Designing a nanobody against a Paracoccaceae VOC family protein

The most distinctive residue at this site is a tyrosine in a helical stretch of the target, a VOC family protein from a Paracoccaceae bacterium. The starting nanobody's CDR2 both packs against it and hydrogen-bonds to it. All structures and binding effects here are computed, and would need confirming by experiment.

Target: MTENFKPQPGQICWNELNASDLEAAKKFYSEVMGWTSQDMPDYQYTLFLNDGVPVAGYMDIAFIADGDQIPPNWFVYLTVANMDEALAKVNSNGGAVMKEPFHVDNMGTIAIVVDAAKAVVGLVEPD

Starting nanobody: QVQLQESGGGLVQPGGSLRLSCAASGTKYGLSFMGWYRQAPGKERELVASILMFRGNIYAESVEGRFTISRDNVKNTLYLQMNSLKPEDTAMYYCRDLVSESWGQGTQVTVSS

This is the structural model for those sequences.
């Protein structure tokens, strides 16, 4: 049976570091975590790998809207079973939708929300 | 350990279509980080299309709107649908696992003018 990475609703499915100094990040996580990296320049993106397995992405914070106003951060994507239902719960539980749902090929439907504790987080309904 | 086997190449007239397949095994994240590359005689290998699970699909400008990359995770097979083929698309086409940087053997596509 071919192994597939398919996170279940309620799990984190991906992590991204948003920052402005890729080489410093590579050196830091290489020393601290033993990670290696693999640049994907056509995507303006870098993968971090642990023992050859992708564990996180890196994106230049300049590519995020208002990125000059956001400190460097780790950003997570949480898996939901149904986007419409999740967003209704976000709204009724003290959160807010920051970016309305959009589709990313080979990943699913994504929305960006602010939770009740004021943290920004991604929600993903896998395809 | 990663094994990639392309198929579906051949001879086609300009304006025709072909669908390339790449049967994969041993990839660490299934087909989440895959690409199609091509190499014409006397040229360097170039990216044609790729999939990055969290970033979507990318196409070379020269094939945008004509080629479509897709995957079947049950069959563990990557596809390249090539429409409106031009003589300039003549090349050896390679499947690549972007994580392991492994290559298939290639499948020849020839578009006769």
């Amino acid at each position: 049976m071919t192994e597939n990475f398919k996170p279940q609703p309620g799990q984190i499915c991906w992590n991204e570091l948003n920052a402005s100094d890729l080489e410093a990040a590579k050196k830091f996580y290489s020393e601290v975590m033993g990670w290696t990296s693999q640049d994907m320049p056509d995507y303006q993106y870098t993968l971090f790998l642990n023992d050859g397995v992708p564990v996180a992405g890196y994106m230049d914070i300049a590519f995020i809207a208002d990125g000059d106003q956001i400190p460097p951060n780790w950003f997570v994507y949480l898996t939901v079973a149904n986007m419409d239902e999740a967003l209704a719960k976000v709204n009724s539980n003290g959160g807010a939708v920051m970016k309305e749902p959009f589709h990313v090929d080979n990943m699913g439907t994504i929305a960006i929300v602010v939770d009740a504790a004021k943290a920004v987080v991604g929600l993903v309904e896998p395809d | 350990q990663v094994q990639l086997q392309e198929s579906g190449g051949g001879l086609v007239q300009p304006g025709g279509s072909l669908r390339l397949s790449c049967a994969a095994s041993g990839t660490k994240y299934g087909l989440s980080f895959m690409g199609w590359y091509r190499q014409a005689p006397g040229k360097e290998r170039e990216l044609v299309a790729s999939i990055l699970m969290f970033r979507g699909n990318i196409y070379a400008e020269s094939v945008e709107g004509r080629f479509t990359i897709s995957r079947d995770n049950v069959k563990n097979t990557l596809y390249l649908q090539m429409n409106s083929l031009k003589p300039e698309d003549t090349a050896m086409y390679y499947c690549r696992d972007l994580v392991s940087e492994s290559w298939g053997q290639g499948t020849q596509v020839t578009v006769s003018s």

Numbering runs sequentially along each chain, with no antibody scheme. The tyrosine is target Y43. Elsewhere, CDR2 reaches target W14 and M107, CDR1 lies against target F5, V53 and P54, and CDR3 meets target Q38. Every substitution is in the nanobody, and each mutant is compared with the parent sequence, meaning the best design up to that point.

1. M53→I raises predicted affinity. This CDR2 methionine packs on target F5 and M107, while isoleucine keeps M107 and trades F5 for W14. Binder Y29 also gains a hydrogen bond to the backbone of target C13. A shorter, less flexible hydrophobic side chain may settle better here, and the mutant becomes the parent sequence.

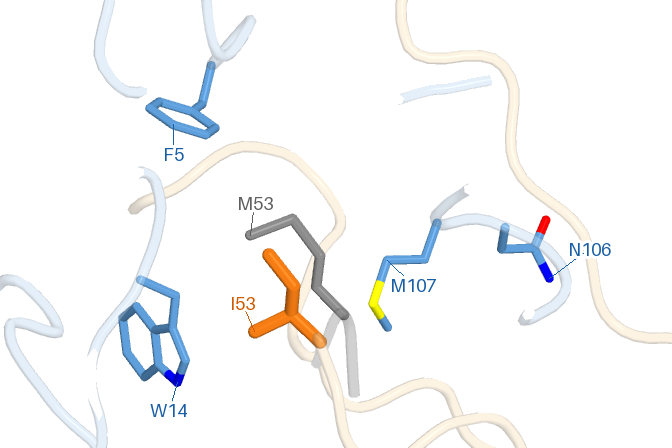
M53→I beside target F5, W14 and M107, with the old side chain in gray, the new one in orange and target residues in blue. In every panel, a dashed line is a polar contact in that particular model; some don't hold up in repeat predictions, and the text doesn't count them.

2. With L98→V, predicted affinity falls sharply. In CDR3, L98 makes a backbone hydrogen bond to target Q38, whereas the mutant cannot be placed reliably on the target. Valine has the same backbone groups, so the contacts do not explain the result, though branching next to the backbone could alter the loop's shape. Leucine stays.

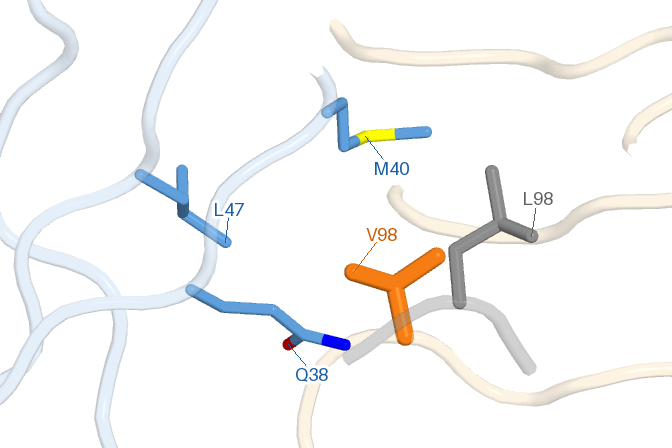
L98→V with target Q38, M40 and L47.

3. L52→A lowers predicted affinity. The CDR2 leucine packs on target M40, Y43 and Y45, but alanine reaches only Y43, with packing and a backbone hydrogen bond. Binder F33 picks up M40, while hydrogen bonds from binder Y29, I69 and L98 disappear. A methyl group is probably too small for this hydrophobic patch, and the substitution is dropped.

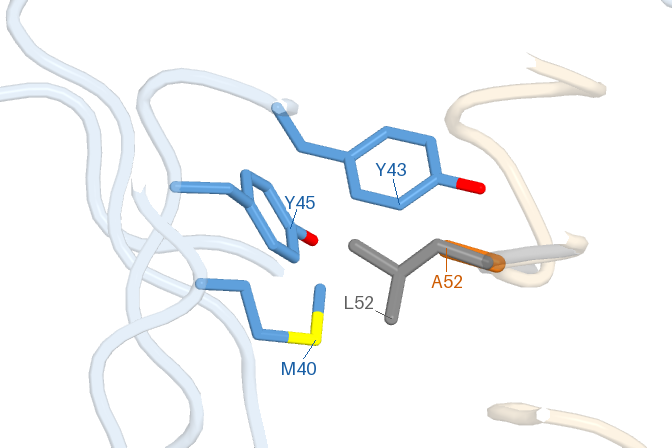
L52→A with target M40, Y43 and Y45.

4. K28→Y/L52→H leaves predicted affinity about the same. In CDR1, tyrosine keeps the lysine's contact with target V53 and adds G52. Histidine retains the leucine's packing on target Y43 and Y45, leaving M40 to binder F33, and binder Y29 shifts its hydrogen bonding from target C13 to E3 and P54. Both substitutions may be neutral, or they may cancel. Neither is kept.

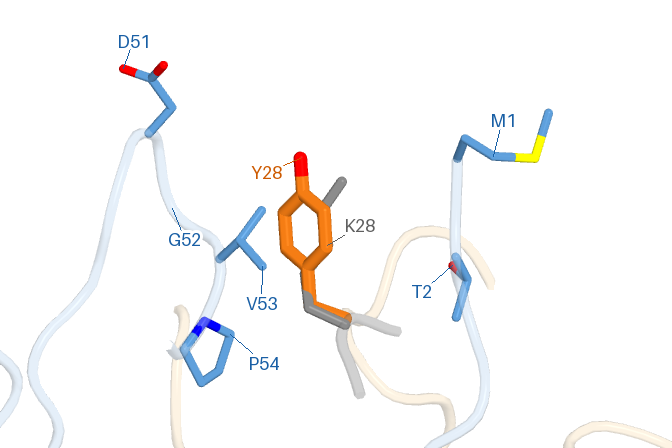
K28→Y with target G52, V53 and P54.

5. Predicted affinity falls with S50→E. This CDR2 serine hydrogen-bonds to target Y43 through both backbone and side chain. Glutamate still bonds to the tyrosine and packs against it, but the backbone bond is lost. A longer, charged side chain seems to suit this close approach less well, so serine remains.

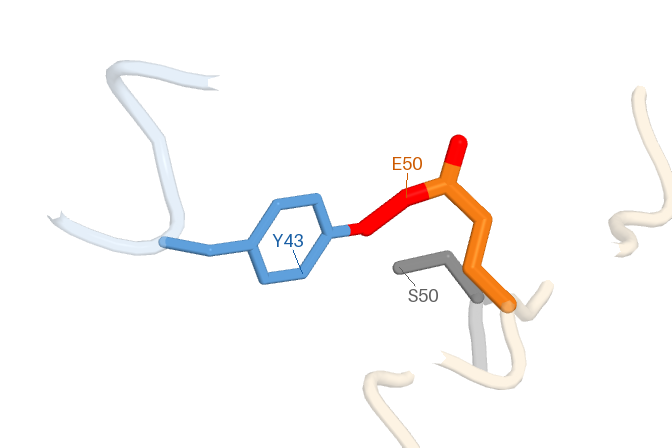
S50→E next to target Y43.

6. F54→Y brings a large fall in predicted affinity. In the parent sequence, this CDR2 ring sits among target C13, W14, Y77, M107, I110 and V124, while the mutant has no dependable modelled complex. The only addition is a hydroxyl, which suggests that this largely nonpolar pocket lacks either the room or a suitable partner for it. Phenylalanine is retained.

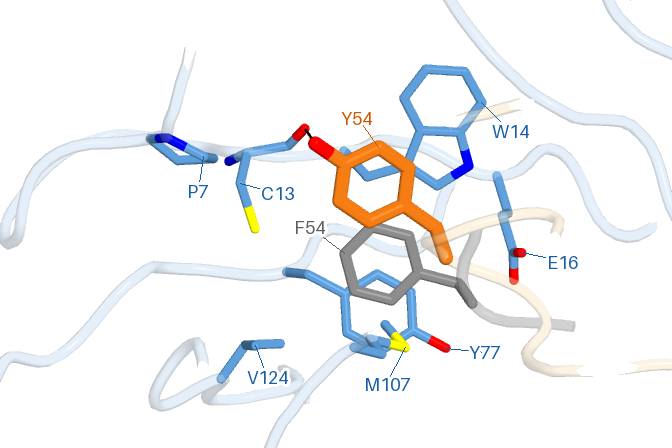
F54→Y with target C13, W14, Y77, M107 and V124.

7. For S50→Y, predicted affinity falls steeply. The serine's hydrogen bonds to target Y43 give way to an uncertain binding arrangement, so there are no new contacts to read. Taken with the glutamate mutant, this points to limited space, with the bulkier replacement faring worse. The parent sequence is unchanged.

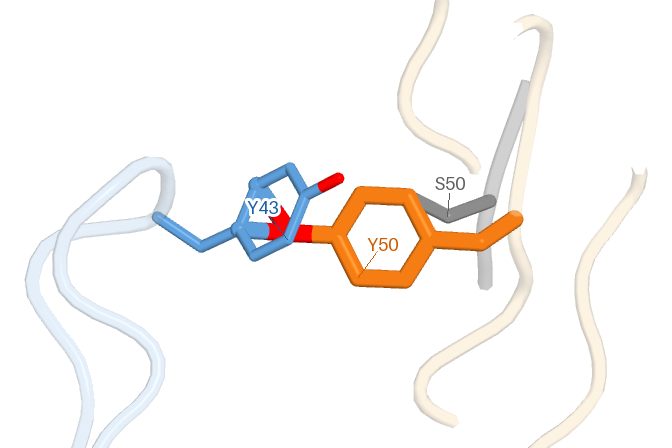
S50→Y next to target Y43.

8. Y29→V reduces predicted affinity. The CDR1 tyrosine packs on target F5 and W14 and hydrogen-bonds to the C13 backbone. Valine touches F5 and P54, but has neither the reach nor the hydroxyl to replace it. Binder F54 also loses target Y77 and I110, hinting that the large ring helps seat the neighbouring loop. Tyrosine stays.

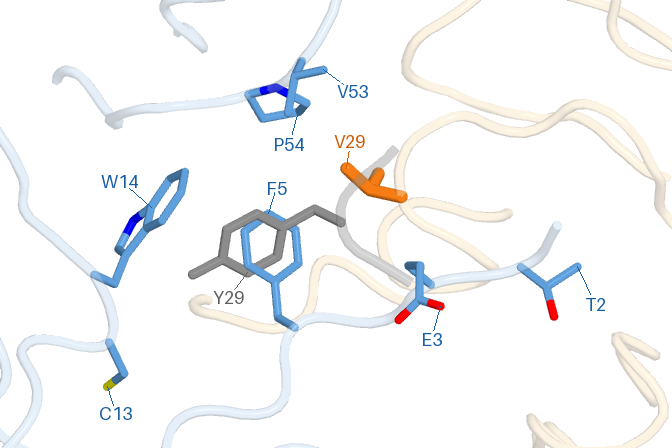
Y29→V with target F5, C13, W14 and P54.

9. Predicted affinity holds roughly level with K28→D. Aspartate keeps the lysine's packing on target V53 and adds packing and a backbone hydrogen bond with T2, while binder Y29 loses target C13 and W14. Since reversing the charge matters so little, the lysine's charge probably contributes little. The mutant is not carried forward.

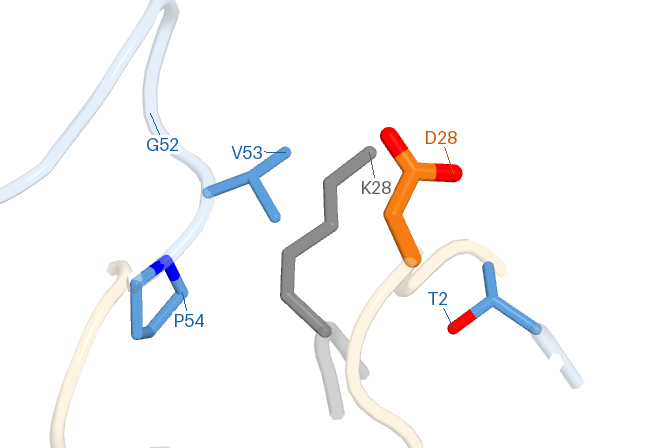
K28→D with target T2 and V53.

10. S32→Y/L52→V makes predicted affinity rise. The CDR1 serine has no consistent target contact, whereas tyrosine packs on target F5 and M107. Valine preserves the leucine's contacts with target M40, Y43 and Y45. Nearby, binder I53 gives up M107, and binder Y29 moves from target C13 and W14 toward V53. The added aromatic packing is a plausible cause, but neither substitution is tested alone. Both enter the parent sequence.

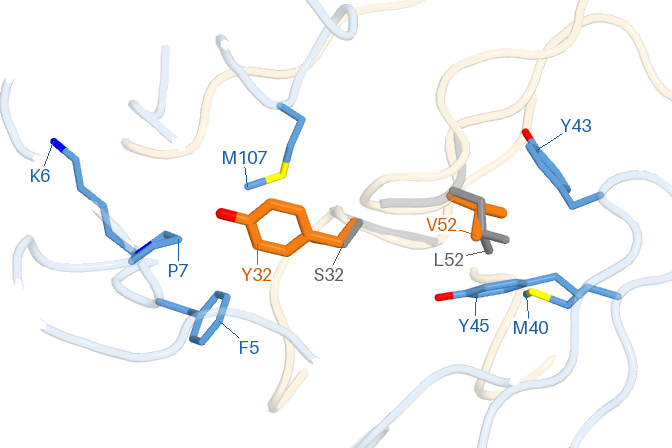
S32→Y/L52→V with target F5, M40, Y43, Y45 and M107.

11. Predicted affinity rises with K28→R. Like lysine, arginine packs on target V53, but it also forms a salt bridge with D51 and a hydrogen bond to that residue's backbone. Binder Y32 gains a bond to the backbone of target F5. The reach and broad donor group of arginine likely matter more than charge alone, since lysine and aspartate perform alike. R28 is carried forward.

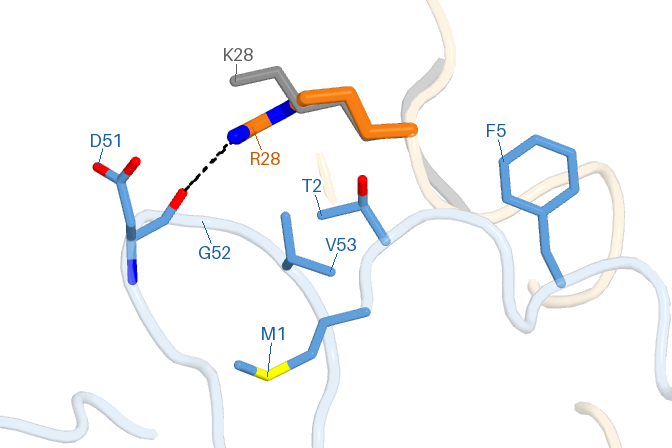
K28→R with target D51, G52 and V53.

12. N57→R sends predicted affinity far down. The CDR2 asparagine hydrogen-bonds to target N106, while arginine instead packs on D105 and forms a salt bridge with it. Binder V52 gains a backbone bond to N106 but loses target Y45, and framework I69 loses its own bond to N106. The long side chain may disturb the fit against this loop more than an ion pair can repay. It is rejected.

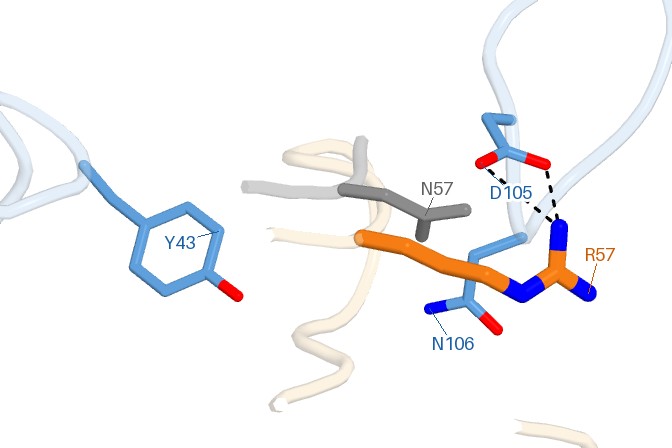
N57→R with target D105 and N106.

13. Predicted affinity falls a long way with I51→K. The CDR2 isoleucine packs on target N106, and lysine keeps that contact and adds a hydrogen bond. Although binder R55 gains a salt bridge with target E16, binder Y32, V52 and I53 lose target M107, Y45 and W14 respectively. Isoleucine here commonly faces the nanobody core, so a charge may unsettle the loop's support. The parent sequence stands.

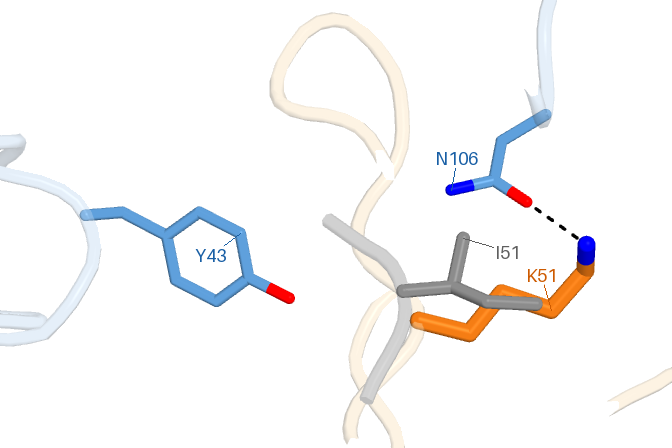
I51→K with target Y43 and N106.

14. R28→Y/Y32→W lowers predicted affinity. Tyrosine at 28 keeps target V53 but gives up the arginine's polar bonds to D51. Tryptophan at 32 packs on target F5 and W14, losing M107 and the hydrogen bond to the F5 backbone, and binder F54 loses target V124. Either the lost polar bonds or the larger ring could be responsible. Neither substitution is kept.

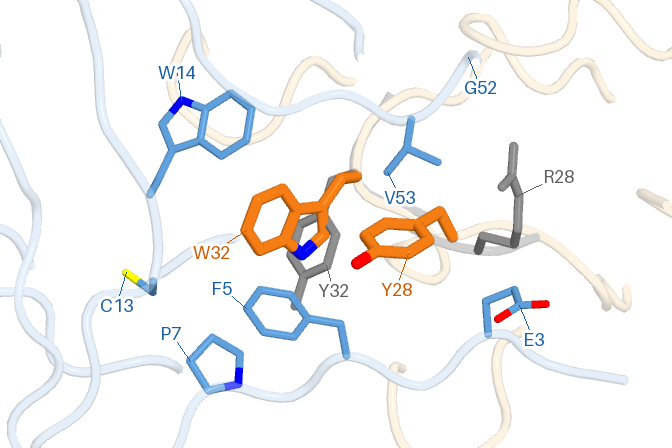
R28→Y/Y32→W with target F5, W14, G52 and V53.

15. V52→A/F54→G produces a steep fall in predicted affinity, with no trustworthy pose for the mutant. It trims the valine that covers target M40, Y43 and Y45 and removes the ring from the W14 pocket. The effects cannot be separated, but the result fits the earlier falls with alanine at 52 and tyrosine at 54. Both are discarded.

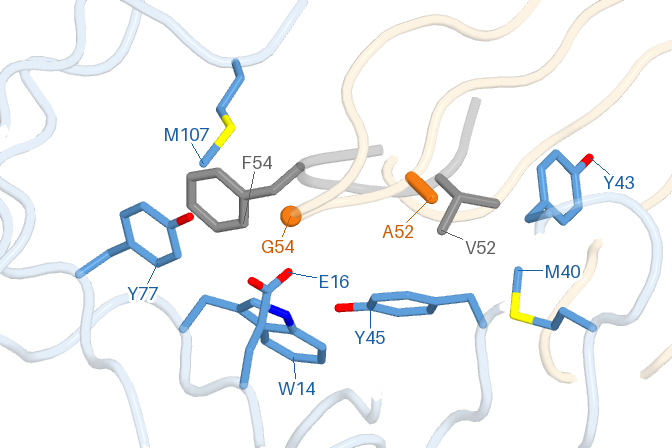
V52→A/F54→G with target W14, M40, Y43, Y45 and Y77.

16. Under F33→I/V99→L, predicted affinity falls heavily. The CDR1 phenylalanine packs on target L47 and P54, whereas isoleucine only grazes these and M40. In CDR3, leucine keeps the valine's contact with P54 and adds target L49. Binder R28 also loses its D51 salt bridge and V53 packing. Removing the ring may loosen CDR1, though the leucine could share the blame. The pair is set aside.

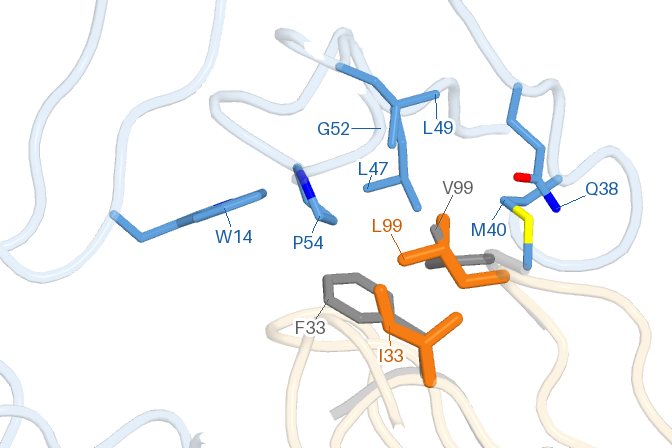
F33→I/V99→L with target M40, L47, L49 and P54.

17. N57→S raises predicted affinity. Asparagine hydrogen-bonds to target N106, while serine bonds to both D105 and N106 and packs on D105. Binder Y32 loses its bond to the target F5 backbone. Together with the arginine result, this suggests that a small polar group fits this loop best. The substitution is kept.

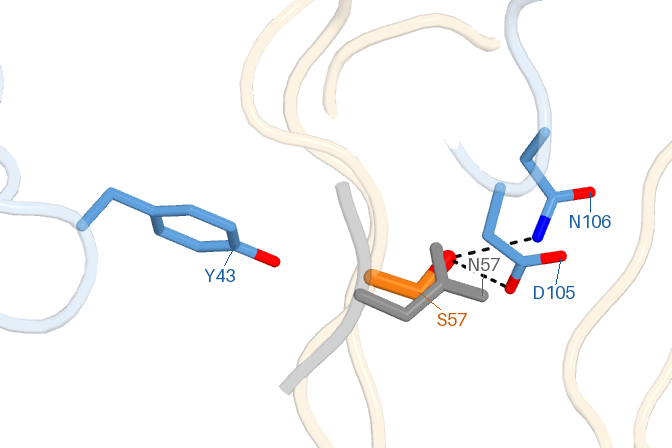
N57→S with target D105 and N106.

That last mutant is the best design overall. It carries K28→R/S32→Y/L52→V/M53→I/N57→S, and its predicted affinity is far above that of the start, with a confidently modelled interface.

Final nanobody: QVQLQESGGGLVQPGGSLRLSCAASGTRYGLYFMGWYRQAPGKERELVASIVIFRGSIYAESVEGRFTISRDNVKNTLYLQMNSLKPEDTAMYYCRDLVSESWGQGTQVTVSS

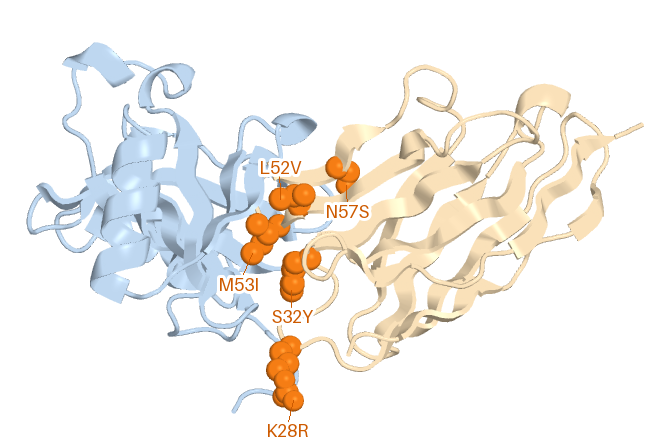
The final complex, with the target in pale blue, the nanobody in pale orange and side chains that differ from the start as orange spheres.

The predictions favor a binder that leads with CDR2. It needs phenylalanine at 54 for the pocket around target W14 and Y77, with isoleucine beside it at 53. Position 52 suits a medium hydrophobic side chain spanning target M40, Y43 and Y45. Serine is preferred at 50, against target Y43, and at 57, against target D105 and N106, while 51 is best left as isoleucine.

In CDR1, the models favor aromatic rings: Y29 on target V53 and P54, Y32 on target F5, P7 and M107, and F33 on target L47 and P54. The evidence for 32 and 33 comes only from paired substitutions. Position 28 is tolerant and does best with arginine, although the final model shows only its packing on target V53, so the D51 salt bridge is uncertain. In CDR3, L98 is worth preserving.

The predictions argue against a hydroxyl on the ring at 54, alanine at 52, shrinking Y29, bulky or charged residues at 50 and 57, and lysine at 51. A new salt bridge or hydrogen bond is not enough to raise predicted affinity here, and it can come with a large fall when the surrounding packing is lost.